Side-chain replacements in an antibody against a Sphingomonas DUF1905 protein

The antibody Fv covered a face of the target where β-strands displayed a patch of aromatic side chains, bordered by loops and a helix bearing lysines and arginines. The target was a DUF1905 domain-containing protein from an unclassified Sphingomonas. All structures were models, and every effect on binding was predicted from them rather than measured.

Target sequence: MTDSDDPTHEFETALWRWTPEPPAKGSWHFVTIDGEAADAIRALGFERRMLGGARGFGAVRLRASVNGVPFETSAFPQKESGGYLLPVKAAVRKAAGVGEGDLVTIGLWA

Starting antibody: VH: QVQLQESGPGLVKPSETLSLTCTVSGGSISGYTWSWIRQPPGKGLEWIGYIFLSEYTLYNPSLRSRVTISVDTSKNQFSLKLSSVTAADTAVYYCARTLSPYNGDRDVDAIWGQGTMVTVSS VL: DIQMTQSPSSLSASVGDRVTITCQASQDIGNDLNWYQQKPGKAPKLLIYDATKLQTGVPSRFSGSGSGTDFTFTISSLQPEDIATYYCQQNELEPYTFGLGTKVDIK

A model of the two together, with the target as the first chain:
Amino acid sequence: MTDSDDPTHEFETALWRWTPEPPAKGSWHFVTIDGEAADAIRALGFERRMLGGARGFGAVRLRASVNGVPFETSAFPQKESGGYLLPVKAAVRKAAGVGEGDLVTIGLWA
Amino acid sequence: QVQLQESGPGLVKPSETLSLTCTVSGGSISGYTWSWIRQPPGKGLEWIGYIFLSEYTLYNPSLRSRVTISVDTSKNQFSLKLSSVTAADTAVYYCARTLSPYNGDRDVDAIWGQGTMVTVSS
Amino acid sequence: DIQMTQSPSSLSASVGDRVTITCQASQDIGNDLNWYQQKPGKAPKLLIYDATKLQTGVPSRFSGSGSGTDFTFTISSLQPEDIATYYCQQNELEPYTFGLGTKVDIK
């Protein structure tokens, strides 16, 4: 019995912050996923729609990591690019010691 | 200052679509997480789903096949459609601006509408 | 999905008593735990967010503690206006889920 828990995709990218137009407040932290990793997420979402009868398109729930810190989240499709946004929670950013502008290693189980 | 108000029919027939609108006044709909939550009479709260950045939706898996949440930025409104309703969908429906762990919500309150009762009955 | 087990389901206490409500998550949710108060016929009102942080305008007799899977909500000195049902709610992972509530009455 082999129990490999390595991510299926691993890559480095920048953590970036989105802020709304004033006077609205708050911010969101994302990484952008493209290329083969985005293709894998799209395939996972398609497989689930075929197995579960889920309607339409949309977010794909998956396991991820930021600098080895694991978490579960949803990847949201970007219509224009064909890629995905992966939001990164405050607790994950704190545990990984990362913030806006940092290069981070992303692991995906997709 | 920011206020949310639910509107829509209070009575819906089985198998039809429940349709509700939340009107946001005193603030912009942009840049926040907007949720629908329901509460069957005498019971607890159930999260239905949300929309953020006017575009990205996520729904409770138990309802996902029947739920659509959307935003009309020009009217400063967001809406819920729940198809194929049964008596089990009878509840008070709340719209809310809710907290998100993704954006550090330190400067943003949770704000709920007053709720609207929707009864599913012949 | 993350289940939130809240206890007790109800309690009665006297004015001035310390009231404690617990909430247990079925998996580690860090600090992504909120406490709501709901009075009859009204929408829920946020009291505590991020497990321990007091929402603006909420009296200091309300407090929260804990992290991970075990969380506690405390009213240090129960007042008549605190009669309500209290809910914990996690926002670590969708679907966001609520405890079943704790009804607090004055005896």
């Amino acid at each position: 019995m082999t129990d490999s828990d390595d991510p299926t995709h691993e890559f480095e990218t920048a953590l970036w912050r989105w802020t709304p137009e004033p006077p609205a407040k708050g911010s969101w932290h994302f990484v952008t996923i493209d290329g083969e990793a985005a293709d894998a997420i799209r395939a996972l979402g398609f497989e689930r729609r075929m197995l579960g009868g889920a309607r339409g398109f949309g977010a794909v729930r998956l396991r991820a990591s930021v600098n080895g810190v694991p978490f579960e989240t949803s990847a949201f499709p970007q219509k224009e690019s064909g890629g995905y946004l992966l939001p990164v929670k405050a607790a994950v950013r704190k545990a990984a010691g990362v913030g806006e502008g940092d290069l981070v290693t992303i692991g995906l189980w997709a | 200052q920011v206020q949310l108000q639910e509107s829509g029919p209070g009575l819906v027939k089985p198998s039809e679509t429940l349709s509700l609108t939340c009107t946001v006044s005193g603030g912009s709909i942009s840049g926040y997480t907007w949720s629908w939550i329901r509460q069957p009479p005498g019971k607890g709260l159930e999260w239905i789903g949300y929309i953020f950045l006017s575009e990205y939706t996520l729904y409770n898996p138990s309802l996902r096949s029947r739920v659509t949440i959307s935003v009309d930025t020009s009217k400063n409104q967001f809406s819920l459609k729940l198809s194929s309703v049964t008596a089990a969908d009878t509840a008070v429906y709340y719209c809310a601006r809710t907290l998100s762990p993704y954006n550090g919500d330190r400067d943003v309150d949770a704000i709920w509408g007053q709720g609207t009762m929707v009864t599913v009955s012949s | 999905d993350i289940q939130m087990t809240q206890s007790p389901s109800s309690l009665s206490a006297s004015v001035g008593d310390r009231v404690t409500i617990t909430c247990q998550a079925s998996q580690d949710i860090g600090n992504d735990l909120n406490w709501y108060q709901q009075k009859p016929g009204k929408a829920p009102k946020l009291l505590i967010y991020d497990a321990t942080k007091l929402q603006t305008g909420v009296p200091s007799r309300f407090s929260g503690s804990g992290s991970g899977t075990d969380f506690t909500f405390t009213i240090s000195s129960l007042q008549p206006e605190d009669i309500a049902t209290y809910y914990c709610q996690q926002n670590e992972l969708e679907p966001y889920t609520f405890g079943l509530g704790t009804k607090v009455d004055i005896k």

Residues are numbered sequentially along each chain, with antibody residues marked heavy or light. In the starting model, heavy CDR-H2 lay on the aromatic patch of target Trp18, Trp28, Phe30 and Phe76. CDR-H3 reached from the target loop around Lys25 to Lys89, while light CDR-L3 met target Arg61, Glu72 and Lys89. Each variant was compared with its parent, the best design at that point.

The first variant combined heavy Phe52→Val and Glu55→Tyr in CDR-H2 and was predicted to bind worse. Phenylalanine had rested against target Trp28, Phe30 and Phe76, whereas valine reached only Trp28. The new tyrosine lay against target Lys79, but this apparently did not make up for thinner coverage of the aromatic patch.

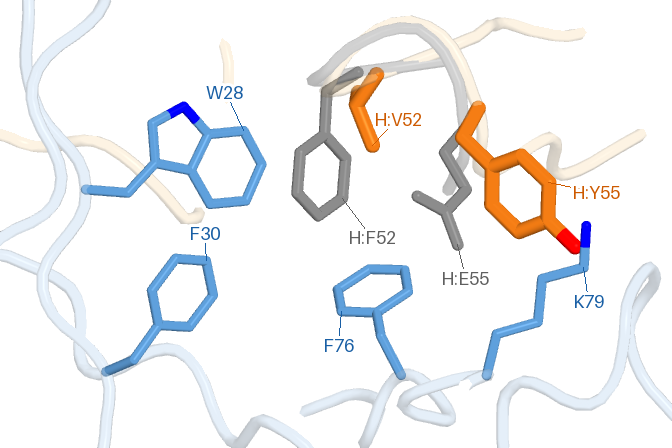
Heavy Phe52→Val and Glu55→Tyr beside target Trp28, Phe30, Phe76 and Lys79, with old side chains gray, new ones orange and target residues blue. Only one of the repeated predictions is pictured each time, with dashes for its possible hydrogen bonds; the text goes by what most predictions agree on, which may be fewer bonds.

Heavy Phe52→Tyr and Tyr102→Glu, together with light Glu94→Asp, were strongly disfavored by the calculation. The model could not place this antibody reliably, so its new contacts were unknown. In the parent, heavy Tyr102 had lain against target Trp28, Pro87 and Lys89. Exchanging that ring for a carboxylate plausibly removed useful packing, although the other replacements may have contributed.

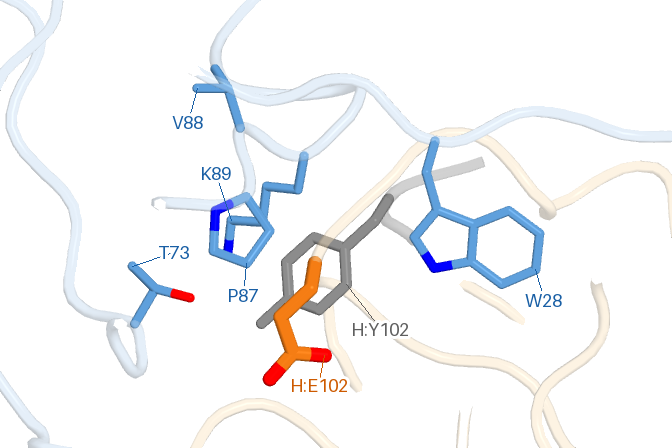
Heavy Tyr102→Glu with target Trp28, Pro87 and Lys89.

With heavy Phe52→Met, heavy Tyr56→Arg and light Glu92→Gln, predicted affinity fell sharply. Methionine lost the contact with target Phe30, and arginine lost that with Leu85. The glutamine hydrogen-bonded to target Lys89 but could not keep the salt bridge, which passed to light Asp32. A more positive antibody may have been ill suited to this basic site, but the individual effects were not separated.

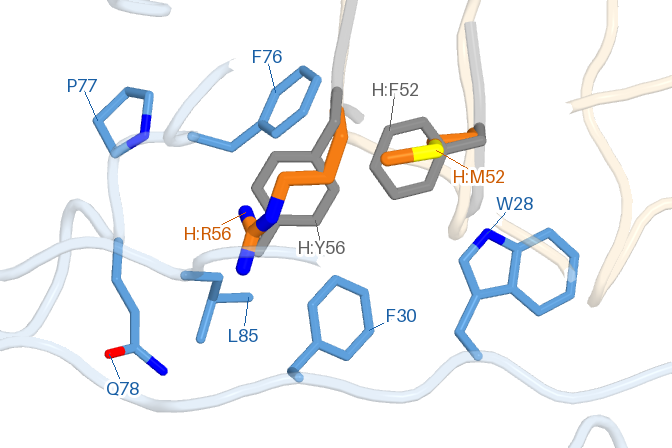
Heavy Tyr56→Arg and Phe52→Met near target Trp28, Phe30, Phe76 and Leu85.

The next variant carried heavy Tyr32→Phe, heavy Asp107→Ile and light Pro95→Ala, and the modelled interface deteriorated greatly. Lacking the hydroxyl, heavy residue 32 in CDR-H1 still met target Ala24 but no longer hydrogen-bonded to the Lys25 backbone. The other two positions lost what little contact they had made. The whole antibody also shifted, gaining CDR-H3 interactions with target His29 and Arg93 while shedding CDR-L3 contacts with Glu72 and Arg61, which made the cause hard to assign.

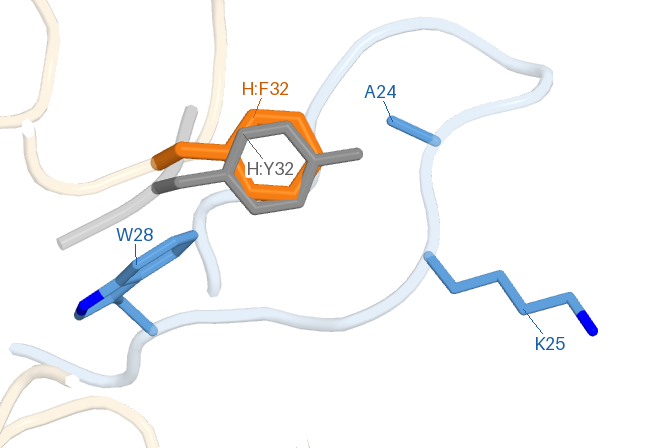
Heavy Tyr32→Phe with target Ala24, Lys25 and Trp28.

Pairing heavy Tyr32→Phe with heavy Pro101→Asp was computed to be highly unfavorable. The aspartate formed a salt bridge with target Lys89, which proline had only grazed, but the hydrogen bond to the Lys25 backbone disappeared again. That shared loss suggested a role for the tyrosine hydroxyl, although its removal was never tested alone.

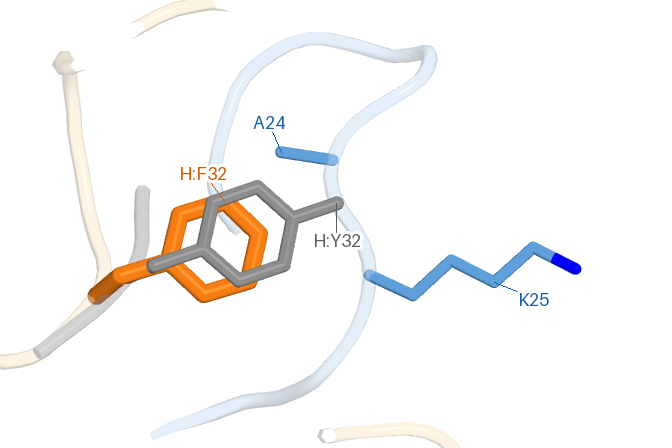
Heavy Tyr32→Phe beside target Ala24 and Lys25.

Heavy Gly104→Asp, a single replacement in CDR-H3, was favored by the calculation. Glycine had merely brushed target Ser27. Aspartate made a main-chain hydrogen bond with Ser27, a hydrogen bond to His29 and a salt bridge with Arg93 on the target helix. The short carboxylate appeared to satisfy a polar site that had been left vacant, and this variant became the parent.

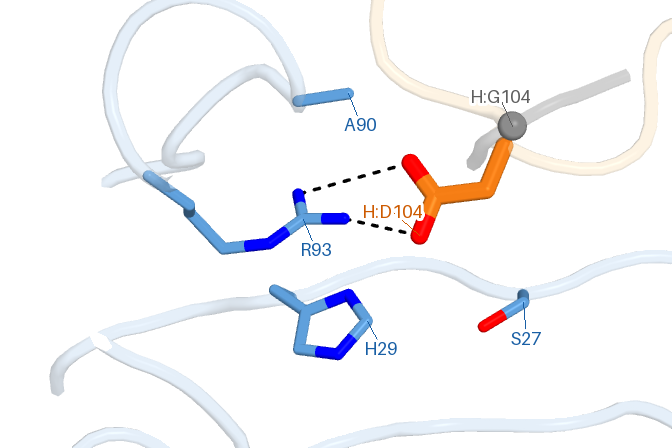
Heavy Gly104→Asp among target Ser27, His29, Ala90 and Arg93.

Heavy Gly31→Arg in CDR-H1 was predicted to bind much worse. Glycine had sat at the fringe of target Trp18, Pro20 and Trp28, whereas arginine hydrogen-bonded to the Glu21 backbone and lay against Ala24. Meanwhile heavy Tyr50, Leu53 and Tyr56 lost contacts with target Phe76, Phe30 and Leu85, respectively. The long side chain probably gained its own contacts at the expense of the seating of CDR-H2.

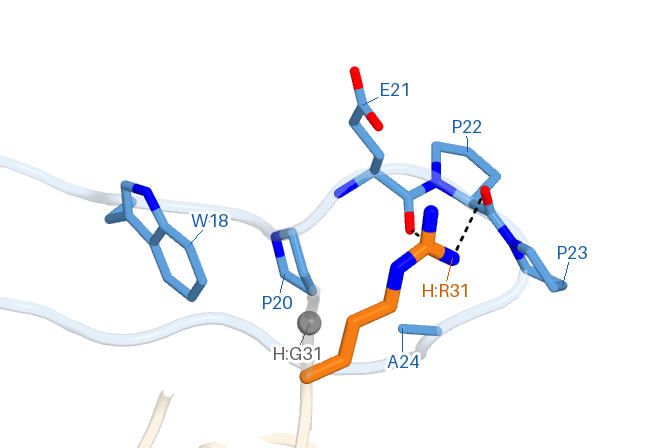
Heavy Gly31→Arg near target Trp18, Pro20, Glu21 and Ala24.

When heavy Tyr56→Leu, Leu99→Pro and Asp105→Asn were introduced together, predicted affinity rose. Leucine kept the contact with target Phe76, though not with Leu85. Asparagine hydrogen-bonded to the target Lys25 backbone, where aspartate had simply rested against Lys25 and Gly26. Heavy residue 99 made no persistent contact in either form, so any benefit from proline was presumably indirect, perhaps a stiffening of CDR-H3. None could be credited alone, and all three passed into the new parent.

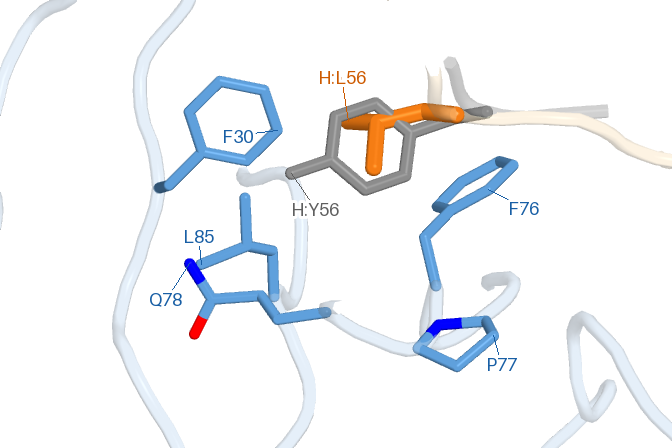
Heavy Tyr56→Leu with target Phe30, Phe76 and Leu85.

Heavy Ser30→Gly with light Pro95→Tyr left predicted affinity essentially unchanged. Before and after, the heavy position only skimmed target Ala24 and the light position only skimmed Arg61. A new salt bridge from light Glu94 to target Arg61 came with losses of packing elsewhere, and the parent was retained.

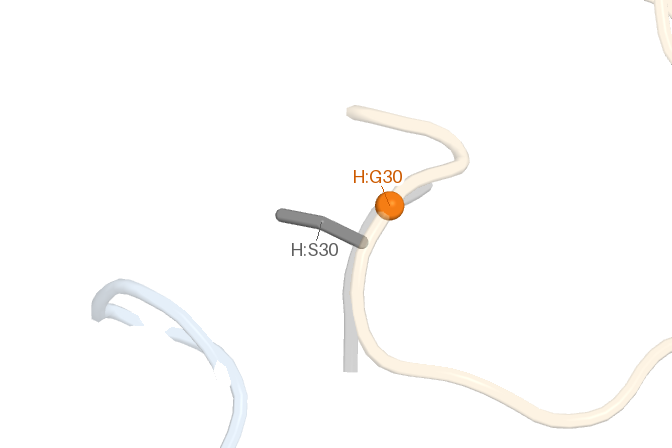
Heavy Ser30→Gly, with no target residue near enough to be drawn.

With heavy Phe52→Met and Pro101→Thr, the modelled interface improved. Threonine preserved the packing of proline against target Lys89 and added a hydrogen bond to it. Methionine gave up target Phe30 but held Trp28 and Phe76, while neighboring heavy Leu53 gained contact with Trp28. A flexible thioether can fit well against aromatic rings, and the result suggested that methionine had not been the main liability in its earlier combination. Both replacements were carried forward, their shares unresolved.

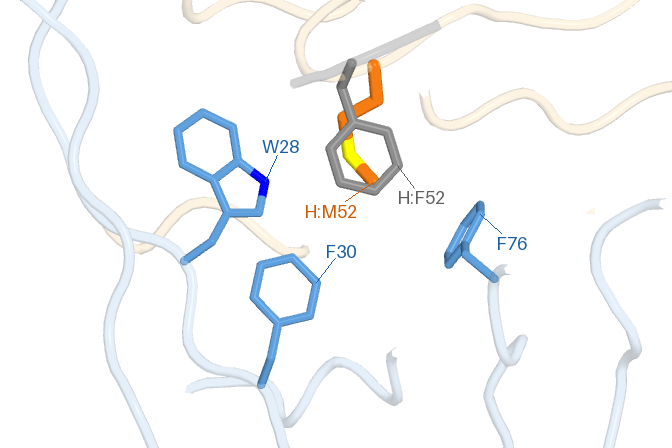
Heavy Phe52→Met beside target Trp28, Phe30 and Phe76.

Heavy Tyr50→Asp was computed to be roughly neutral. Tyrosine had touched target Phe76, whereas aspartate found no lasting partner, and the salt bridge between light Glu92 and target Lys89 also lapsed. The contacts did not explain why these losses cost so little. The parent kept its tyrosine.

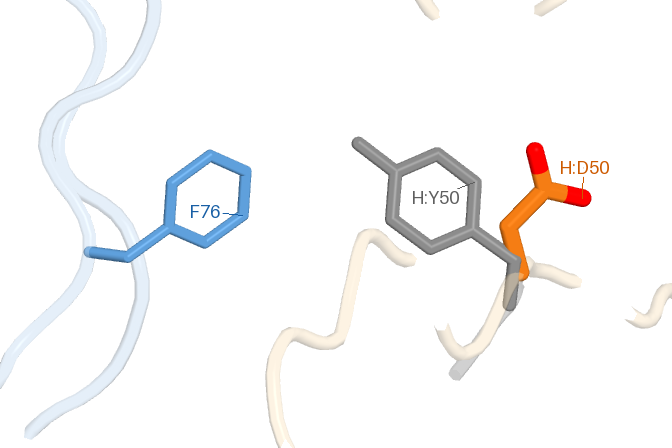
Heavy Tyr50→Asp with target Phe76.

The combination of heavy Thr57→Trp and Thr101→Gln was neither favored nor disfavored, and it was not adopted. Tryptophan reached target Phe57 and Gly58 from a position that had made only marginal contact. Glutamine lost the hydrogen bond to target Lys89 and scarcely met that residue. A gain and a loss may have cancelled, or both may have been small.

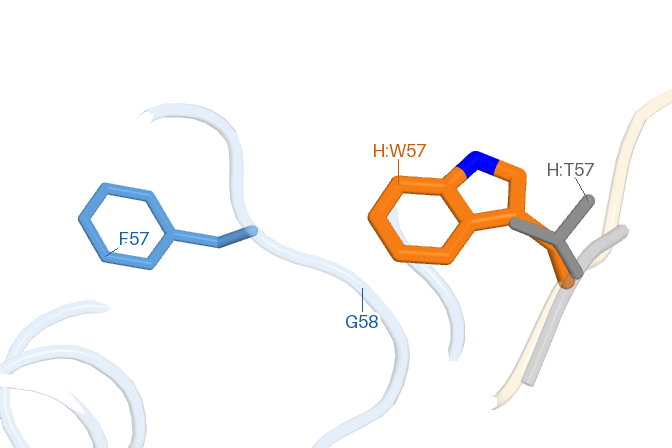
Heavy Thr57→Trp beside target Phe57 and Gly58.

For heavy Leu53→Ile, heavy Asp104→Leu and light Asn91→Glu, predicted affinity fell steeply. Isoleucine kept the same aromatic partners, and light residue 91 had no consistent target contact before or after. The clearest change was at heavy 104, where leucine lay against target His29 and Arg93 without the hydrogen bonds or salt bridge of aspartate. Heavy Thr101 also lost its hold on target Lys89. Covering polar groups with hydrocarbon was the likeliest cause, though it was not isolated.

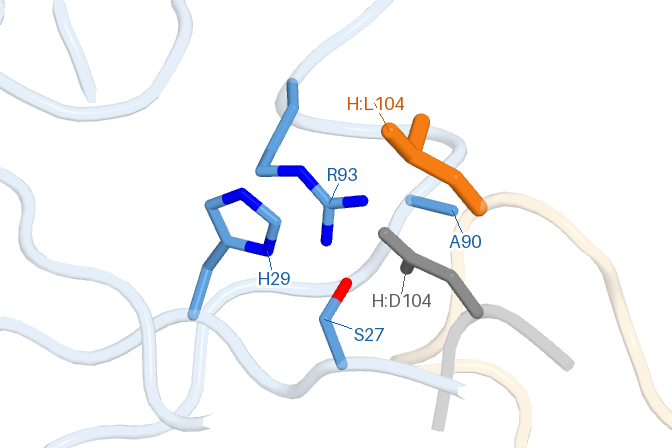
Heavy Asp104→Leu among target Ser27, His29, Ala90 and Arg93.

A variant bearing heavy Leu58→Phe, Tyr102→Phe and Asp104→Glu was predicted to bind worse. Both new phenylalanines lacked the contact with target Phe76 that their predecessors had made. Glutamate retained the main-chain bond with target Ser27 and the salt bridge with Arg93, but lost the other hydrogen bonds to Ser27 and His29. Its extra methylene may have carried the charge too far, although the losses at Phe76 offered an equally reasonable explanation.

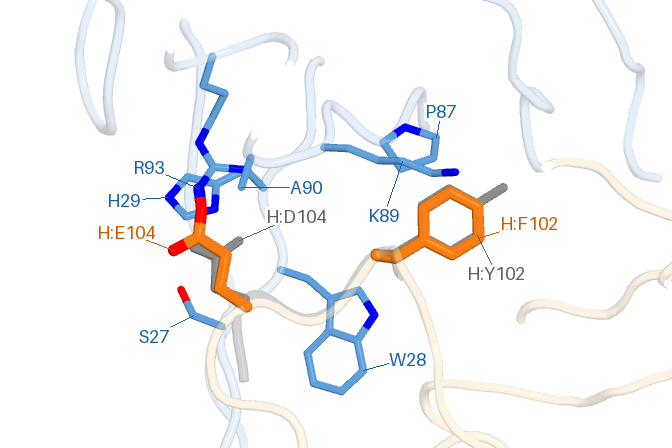
Heavy Tyr102→Phe and Asp104→Glu with target Ser27, His29, Pro87, Lys89 and Arg93.

Heavy Thr101→Tyr, light Gln27→Asn and light Glu92→Tyr were together disfavored by the calculation. Threonine and glutamate had held target Lys89 through hydrogen bonds and a salt bridge, whereas the tyrosines hardly reached it. In CDR-L1, the shorter asparagine lost the hydrogen bond to target Glu72. Each replacement thus removed a polar interaction without supplying another.

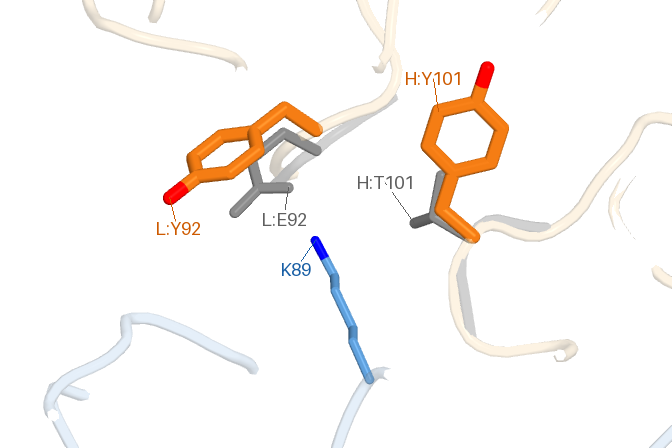
Heavy Thr101→Tyr and light Glu92→Tyr near target Lys89.

Heavy Thr101→Phe alone was computed to be unfavorable. The ring lay against target Lys89 but could not reproduce the hydrogen bond of threonine. Heavy Tyr102 also lost its packing against that lysine, and light Glu92 its backbone hydrogen bond to it. Because the glutamine variant had lost the threonine bond without a net penalty, aromatic bulk disturbing the groups around the lysine was probably part of the cause.

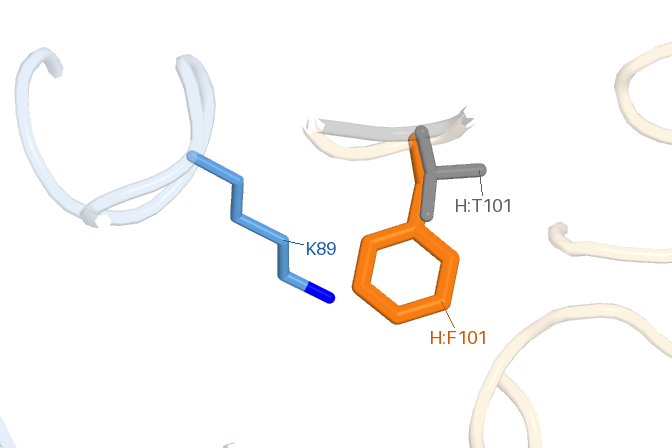
Heavy Thr101→Phe beside target Lys89.

The best design overall carried heavy Phe52→Met, Tyr56→Leu, Leu99→Pro, Pro101→Thr, Gly104→Asp and Asp105→Asn, with the light chain unchanged. It was predicted to bind far better than the starting antibody, and its interface was modelled with confidence.

Final antibody: VH: QVQLQESGPGLVKPSETLSLTCTVSGGSISGYTWSWIRQPPGKGLEWIGYIMLSELTLYNPSLRSRVTISVDTSKNQFSLKLSSVTAADTAVYYCARTPSTYNDNRDVDAIWGQGTMVTVSS VL: DIQMTQSPSSLSASVGDRVTITCQASQDIGNDLNWYQQKPGKAPKLLIYDATKLQTGVPSRFSGSGSGTDFTFTISSLQPEDIATYYCQQNELEPYTFGLGTKVDIK

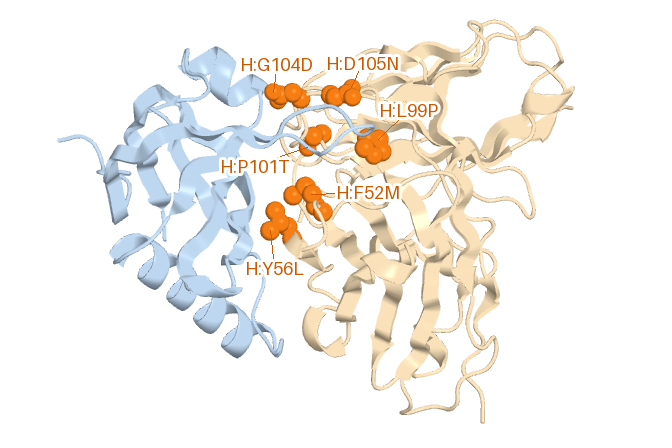
The whole final complex, with the target pale blue, the antibody pale orange and the side chains that differ from the start as orange spheres.

Taken together, the predictions favored a hydrophobic cover for the aromatic patch and well-fitted polar groups around it. Heavy Met52, Leu53, Leu56 and Leu58, with Tyr102, covered target Trp18, Trp28, Phe30 and Phe76. The CDR-H2 side chains did not have to be aromatic, and the ring at heavy 50 was dispensable. The clearest single preference was for aspartate at heavy 104, facing target Ser27, His29 and Arg93. Target Lys89 was well served by a small polar threonine at heavy 101 and glutamate at light 92. Less directly, the results supported tyrosine at heavy 32, proline at heavy 99 and asparagine at heavy 105.

The calculation disfavored arginine in place of glycine at heavy 31 and an aromatic ring at heavy 101. On the weaker evidence of combined replacements, it also argued against valine at heavy 52, arginine at heavy 56, glutamate at heavy 102, leucine or glutamate at heavy 104, and loss of the acid at light 92.